Designing a minibinder against a GST N-terminal domain-containing protein

The target is a GST N-terminal domain-containing protein, or possibly one domain of it.

Target sequence: MSDTTSRPIVYFKNNCPFCLKVKLFLLEAGMMDDVEIREFEPGSKQEKEIRAELDTRLEKVSFPSAQLEPGRYIAESDDIIAFLAARSGREPASMPVLNNYVEGALKPMLKLWKENLELKAAAA

Starting binder: QSVFDVMYREMKSMLENAARDPVDFAQGVFGNDEELSPEEARRLRERFREVFERFLRERERERQ

In silico complex, binder last:
Amino acid sequence: MSDTTSRPIVYFKNNCPFCLKVKLFLLEAGMMDDVEIREFEPGSKQEKEIRAELDTRLEKVSFPSAQLEPGRYIAESDDIIAFLAARSGREPASMPVLNNYVEGALKPMLKLWKENLELKAAAA
Amino acid sequence: QSVFDVMYREMKSMLENAARDPVDFAQGVFGNDEELSPEEARRLRERFREVFERFLRERERERQ
Repeated sequence: MSDTTSRPIVYFKNNCPFCLKVKLFLLEAGMMDDVEIREFEPGSKQEKEIRAELDTRLEKVSFPSAQLEPGRYIAESDDIIAFLAARSGREPASMPVLNNYVEGALKPMLKLWKENLELKAAAA
Repeated sequence: QSVFDVMYREMKSMLENAARDPVDFAQGVFGNDEELSPEEARRLRERFREVFERFLRERERERQ
């Protein structure tokens, strides 16, 4: 049974906090079956194949990324979530597990990274 | 399996990965840290670990 009508494809790197953000949205929206997930372990053959595909389509390969439609690729977790939310009518703002993760873990981690960059700039 | 359980397991996996390969963890998050020194990577790993562990402890208590 071949499906020539493509579902959106989402590309996840294992152990990636922003990939988890998108995955939590998919789970809380009930959309896990509405997308194709291509997930890889760093160092694997799958990583090489996925990066080779994305390198022809994105200015800079990063994760998560997505093929929204054939020939249309984006990166950035918030842009991917916005596309999925518009397609489903589900609002990320209403999703308690996603929002707890973003506010309680992801944003504090980004703050630590930002502080590191500021320290590096100050030392220059 | 609940969405919370998936989040919990995925974050535990991230903590284990950060302990094994702090440079890969930082690169996977921010994508522009090839100049991250080993000392800087170790420091960031420990700070990230503290954030994630605190978050997981607080959420585990709330599930009871």

All structures and binding effects described here are inferred by computation, and none has been measured.

1. Phe4, in the binder's first helix, only grazes the target's Val97. What happens with Phe4Met? No real change in binding is predicted, and the starting design stays. The flexible methionine does settle against Val97, but this small hydrophobic contact seems to add little.

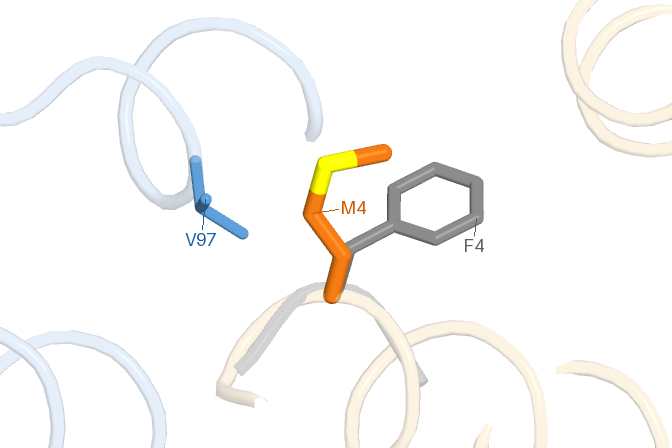
Phe4Met is shown beside the target's Val97, with the old side chain in gray, the new one in orange and the target in blue. In every panel, a dashed line is a polar contact in that particular model; a bond that most other predictions lack is treated as absent in the text.

2. Asp24, in the binder's second helix, forms a salt bridge with the target's Lys13 and touches Pro42, while Glu40, in the third helix, lies against the target's Lys120 and pairs with its charge. How do Asp24Met and Glu40Tyr fare together? The design ranks worse, and both are dropped. Met24 finds no lasting partner, and Tyr40 rests on the target's Leu119 and Lys120. The binder's Glu34 takes over the bridge to Lys120, but its Met14 loses the target's Leu20. Removing acids that face lysines is a plausible cost, though neither substitution is tested alone.

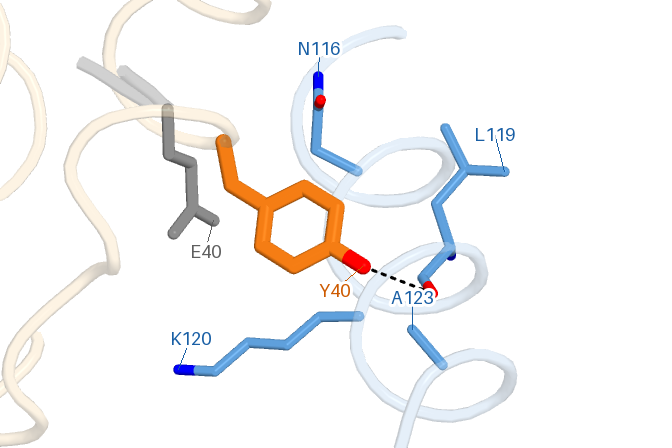
Glu40Tyr is shown with the target's Asn116, Leu119, Lys120 and Ala123.

3. The binder's Val6, in the first helix, touches the target's Leu27, and Leu44, in the third, sits against the target's Trp113 and Asn116. What follows from Val6Leu with Leu44Thr? The modelled interaction gets weaker, so neither is kept. Leu6 still meets Leu27, but Thr44 hardly reaches its two partners, although the binder's Arg47 gains a hydrogen bond to Asn116. The likelier culprit is threonine, which is shorter and more polar than leucine and covers a tryptophan ring less well.

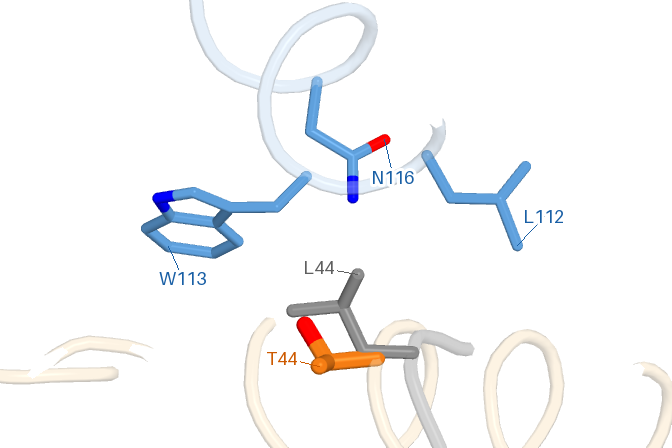
Leu44Thr is shown with the target's Leu112, Trp113 and Asn116.

4. Leu36, in the loop between the binder's second and third helices, leans on the target's Trp113, and Phe48, in the third helix, covers the target's Met109 and Leu112. What do Leu36Tyr and Phe48Leu do? The design ranks about the same, and the pair is left behind. Tyr36 keeps the tryptophan contact, while the smaller Leu48 holds Met109 but lets go of Leu112. Both positions may tolerate other bulky side chains, unless a gain at one hides a loss at the other.

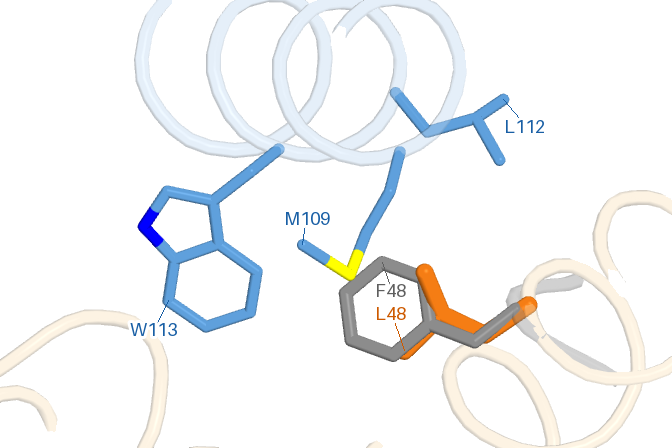
Phe48Leu is shown with the target's Met109, Leu112 and Trp113.

5. Asn32, in the same binder loop, merely brushes the target's Lys60 and Trp113. What is the effect of Asn32Glu? It is predicted to improve binding, and this becomes the best design so far. Glu32 forms a salt bridge with the target's Arg51, though it also comes near the like-charged Glu47. The longer, acidic side chain probably gains more from the arginine than it pays in repulsion.

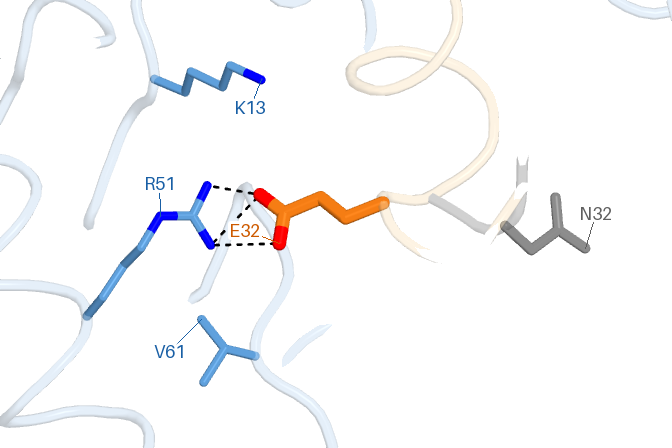
Asn32Glu is shown with the target's Lys13, Arg51 and Val61, with the old binder laid onto the new pose.

6. In the binder's third helix, Leu44 contacts the target's Trp113 and Asn116, and Arg47 lies along the target's Leu112. Where does combining Leu44Thr with Arg47Phe lead? The result ranks worse and is discarded. Thr44 keeps only Trp113, while Phe47 touches Leu112 and Asn116. Elsewhere, the binder's Val51 and Arg59 gain contacts, but its Glu34 loses Trp113 and its Phe48 loses Leu112. Leu44Thr is common to this setback and trial 3, which suggests that leucine suits the position better, although the accompanying substitutions could contribute.

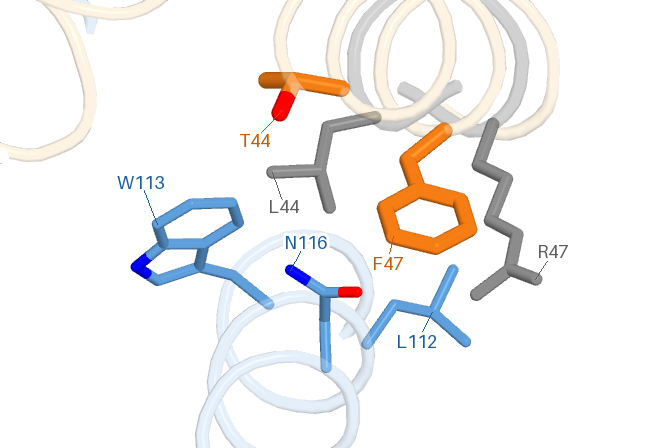
Arg47Phe and Leu44Thr are shown with the target's Leu112, Trp113 and Asn116.

7. In the binder's first helix, Val3 touches the target's Leu27, Glu28 and Val97, and Asn17 rests against the target's Asn15. How does the design respond to Val3Ala and Asn17His? The modelled interaction gets stronger, and both are carried forward. Ala3 keeps the same neighbours despite its smaller size, and His17 adds a hydrogen bond to Asn15. The binder's Glu10 also settles against the target's Lys23, while its Asp24 loses the bridge to Lys13 and its Val29 leaves Met109. The new hydrogen bond is an appealing explanation, but the gain belongs to the pair.

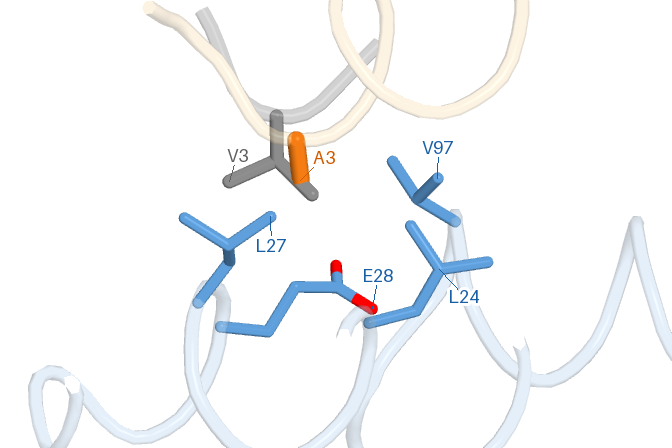
Val3Ala is shown with the target's Leu24, Leu27, Glu28 and Val97.

8. Phe25, in the binder's second helix, lies against the target's Pro17. What comes of Phe25Gln? This substitution is predicted to impair binding, so phenylalanine stays. Gln25 makes a hydrogen bond to the backbone of the target's Asn15 but gives up the proline, and the binder's Glu10 no longer lies snugly against the target's Lys23. Aromatic rings sit well on proline, and a polar bond that competes with water apparently cannot replace that fit.

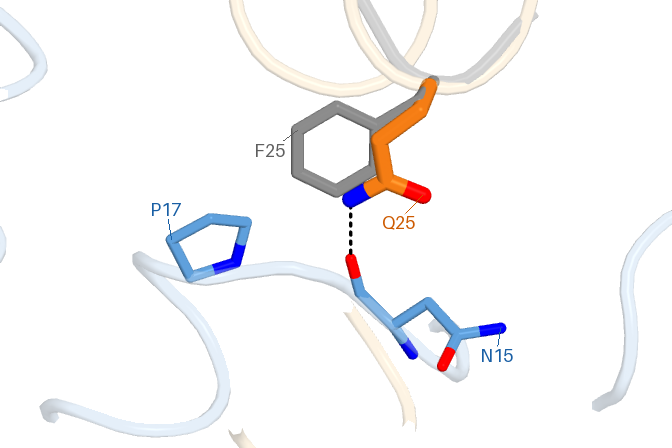
Phe25Gln is shown with the target's Asn15 and Pro17.

9. Arg59, late in the binder's third helix, touches the target's Asn100. What does the charge reversal Arg59Glu bring? The ranking hardly moves, and arginine is retained. Glu59 touches the same asparagine, and since that partner is uncharged, the sign of the binder's charge probably matters little here.

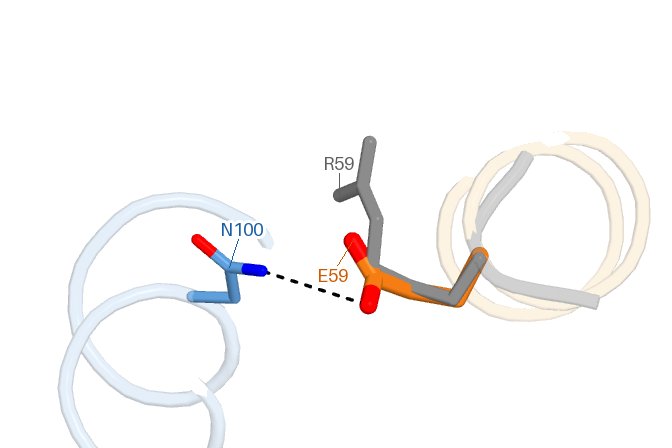
Arg59Glu is shown with the target's Asn100.

10. The binder's Leu36 still rests on the target's Trp113, and its Phe48 on Met109 and Leu112. How do Leu36Ile and Phe48Met perform? Predicted binding is essentially unchanged, and the best design so far stands. Ile36 keeps Trp113, and Met48 keeps Met109 but not Leu112. The binder's Asp24 and Val29 recover their contacts with the target's Lys13 and Met109, respectively, which may offset that loss.

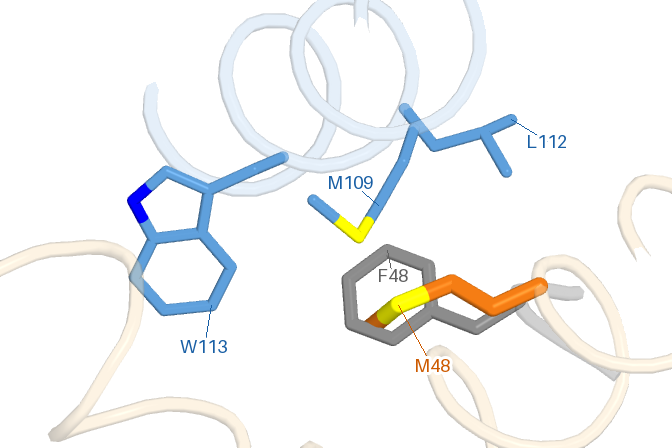
Phe48Met is shown with the target's Met109, Leu112 and Trp113.

11. Near the end of the binder's third helix, Glu62 has no consistent contact with the target, whereas Phe48 spans the target's Met109 and Leu112. What if Phe48Met is paired with Glu62Arg? The modelled interaction weakens, and neither is adopted. Met48 again misses Leu112, this time with nothing regained elsewhere, and Arg62 stays clear of the target. Phe48Met was tolerated in different company in trial 10, so the contacts do not settle the cause. Arg62 might act indirectly, through the binder's charge or helix stability.

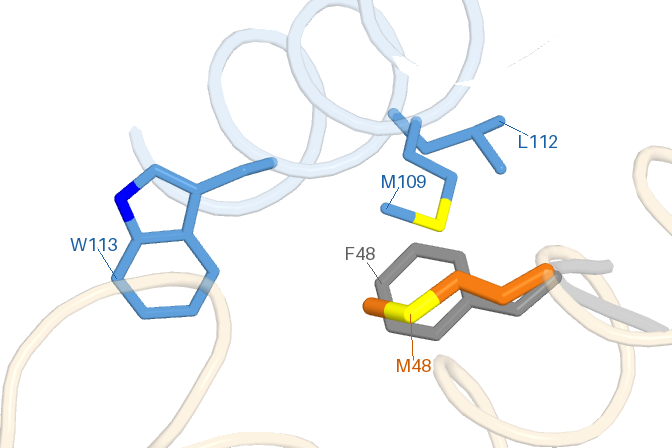
Phe48Met is shown among the target's Met109, Leu112 and Trp113.

12. In the binder's first helix, Tyr8 has no lasting contact with the target, and Ser13 makes a hydrogen bond to the target's Asn15. What is the result of Tyr8Arg with Ser13Gly? The pair is predicted to improve binding and joins the best design so far. Arg8 also stays off the target, Gly13 only skims Asn15, and the binder's Ala3 loses the target's Glu28. The contacts do not explain this gain, though it suggests that the serine's hydrogen bond is dispensable.

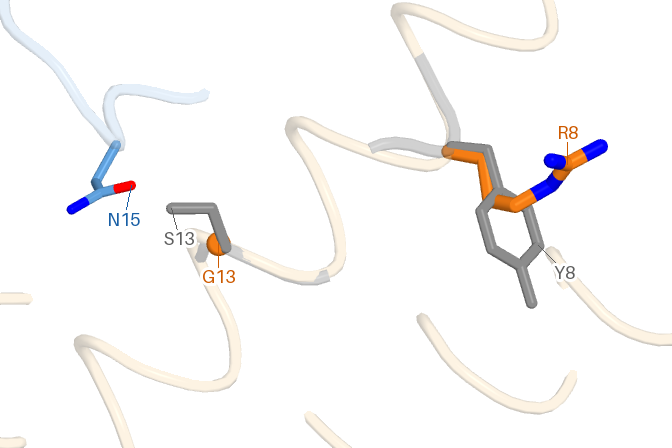
Ser13Gly and Tyr8Arg are shown with the target's Asn15.

13. Ala26, in the binder's second helix, scarcely reaches the target's Trp113, which the loop residue Leu36 rests on. What happens with Ala26Ile and Leu36Ile? The design ranks better, and both are kept. Ile26 now presses on Trp113, while Ile36 only grazes it and the target's Lys120. The binder's Glu32 is again close to the target's Glu47. A larger hydrophobic side chain at position 26 may fill space beside the tryptophan, especially as Leu36Ile brought no gain with its partner in trial 10, but neither is isolated here.

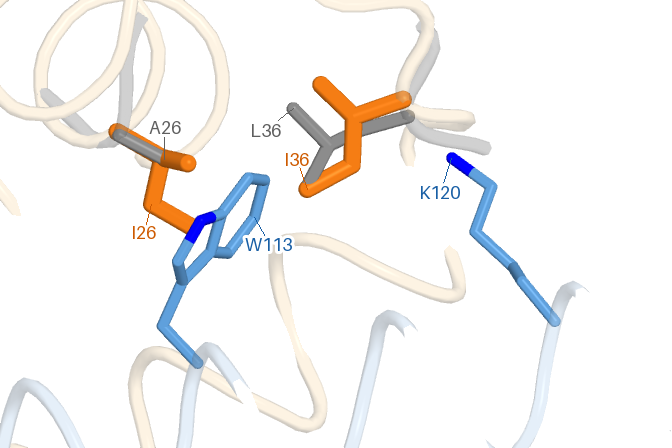
Leu36Ile and Ala26Ile are shown with the target's Trp113 and Lys120.

14. The binder's Glu10, in the first helix, touches the target's Leu20 and Lys23, forms a salt bridge with that lysine and lies near the acidic Glu39. Its loop residue Glu34 touches the target's Trp113. How do Glu10Asp and Glu34Met compare? They leave the ranking about level and are not taken up. The shorter Asp10 keeps Leu20 and the salt bridge and avoids Glu39, while Met34 stays on Trp113. However, the binder's Arg9 approaches the like-charged Lys23, and its Met14 loses the target's Cys16. Small gains and losses may cancel.

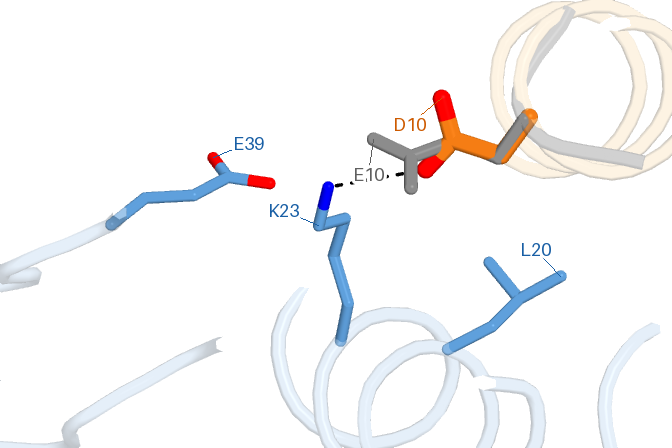
Glu10Asp is shown with the target's Leu20, Lys23 and Glu39.

15. The binder's Ile26 sits against the target's Trp113. What does swapping it for its isomer, Ile26Leu, do? The modelled interaction is about as strong as before, and isoleucine stays. Leu26 makes no steady contact and the binder's Phe30 loses the target's Met109, but the binder's Ile36 moves onto Trp113. Neighbours seem able to share the job of covering this ring, so the gain in trial 13 need not depend on direct contact from position 26.

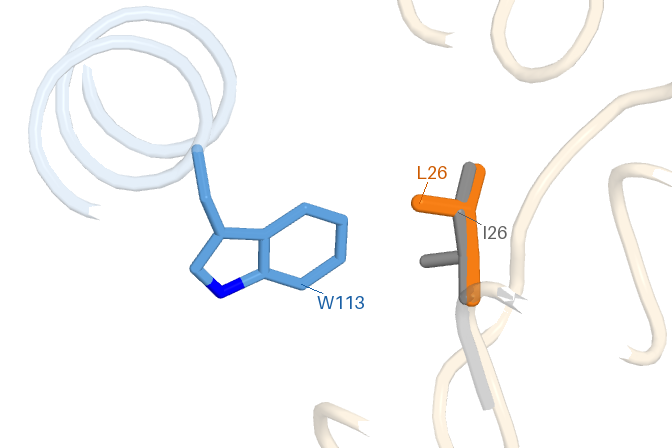
Ile26Leu is shown with the target's Trp113.

16. Phe30, in the binder's second helix, reaches the target's Met109, Leu110 and Trp113, and the loop's Glu34 also touches Trp113. What follows from Phe30Val with Glu34Asp? Together they are predicted to impair binding, and both are set aside. Val30 and Asp34 still touch Trp113, but valine misses Met109 and Leu110. The binder's His17 also loses its hydrogen bond to the target's Asn15, and its Val29 leaves Phe18. The binder's Asp24 regains the target's Lys13 and its Glu32 moves away from Glu47, apparently without making up the difference. Removing the large ring from a hydrophobic patch is the likelier cause, though Glu34Asp may share the blame.

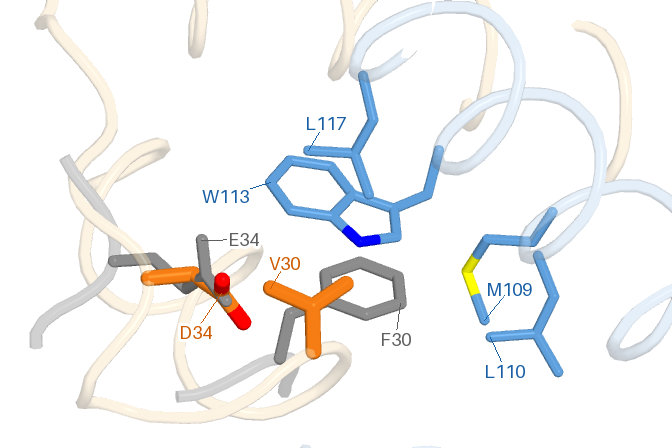
Phe30Val and Glu34Asp are shown with the target's Met109, Leu110, Trp113 and Leu117.

The best design overall comes from trial 13 and carries Val3Ala, Tyr8Arg, Ser13Gly, Asn17His, Ala26Ile, Asn32Glu and Leu36Ile. It ranks far better than the start, and its interface is predicted with confidence.

Final binder: QSAFDVMRREMKGMLEHAARDPVDFIQGVFGEDEEISPEEARRLRERFREVFERFLRERERERQ

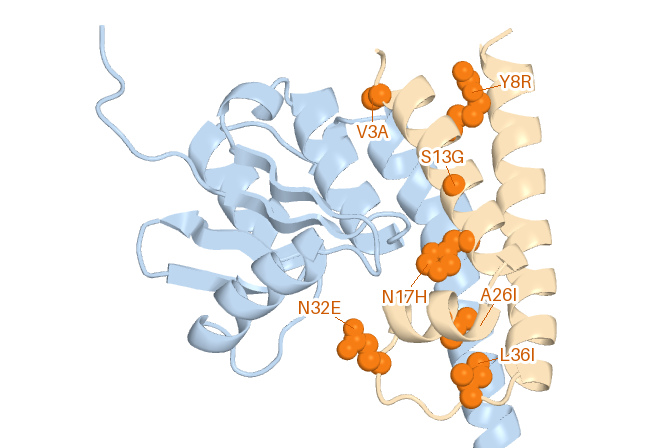
The whole final complex is shown with the target in pale blue, the binder in pale orange and the side chains that differ from the start as orange spheres.

For this target, the predictions favor broad hydrophobic coverage. The binder's Phe30, Leu44 and Ile26 gather around the target's Trp113, with Phe30 also reaching Met109 and Leu110, and its Phe25 keeps an aromatic ring on the target's Pro17. Position 48 holds a large nonpolar residue, and of those tried only phenylalanine spans both Met109 and Leu112 of the target. The binder's Met7, Met11, Met14, Phe52 and Phe55 complete the surface, covering target residues such as Leu20, Leu24, Tyr101 and Ala105, but were never varied.

Around this core, the predictions favor acids facing the target's basic residues: most clearly Glu32 for Arg51, along with glutamate or aspartate at position 10 for Lys23 and Glu40 for Lys120. The binder's His17 supplies a hydrogen bond to the target's Asn15, while binder positions 4, 36 and 59 appear forgiving. The changes to avoid are trading Phe25 for a polar residue and, on evidence from paired substitutions, shrinking Phe30 or Leu44 or removing the acids at positions 24 and 40 together.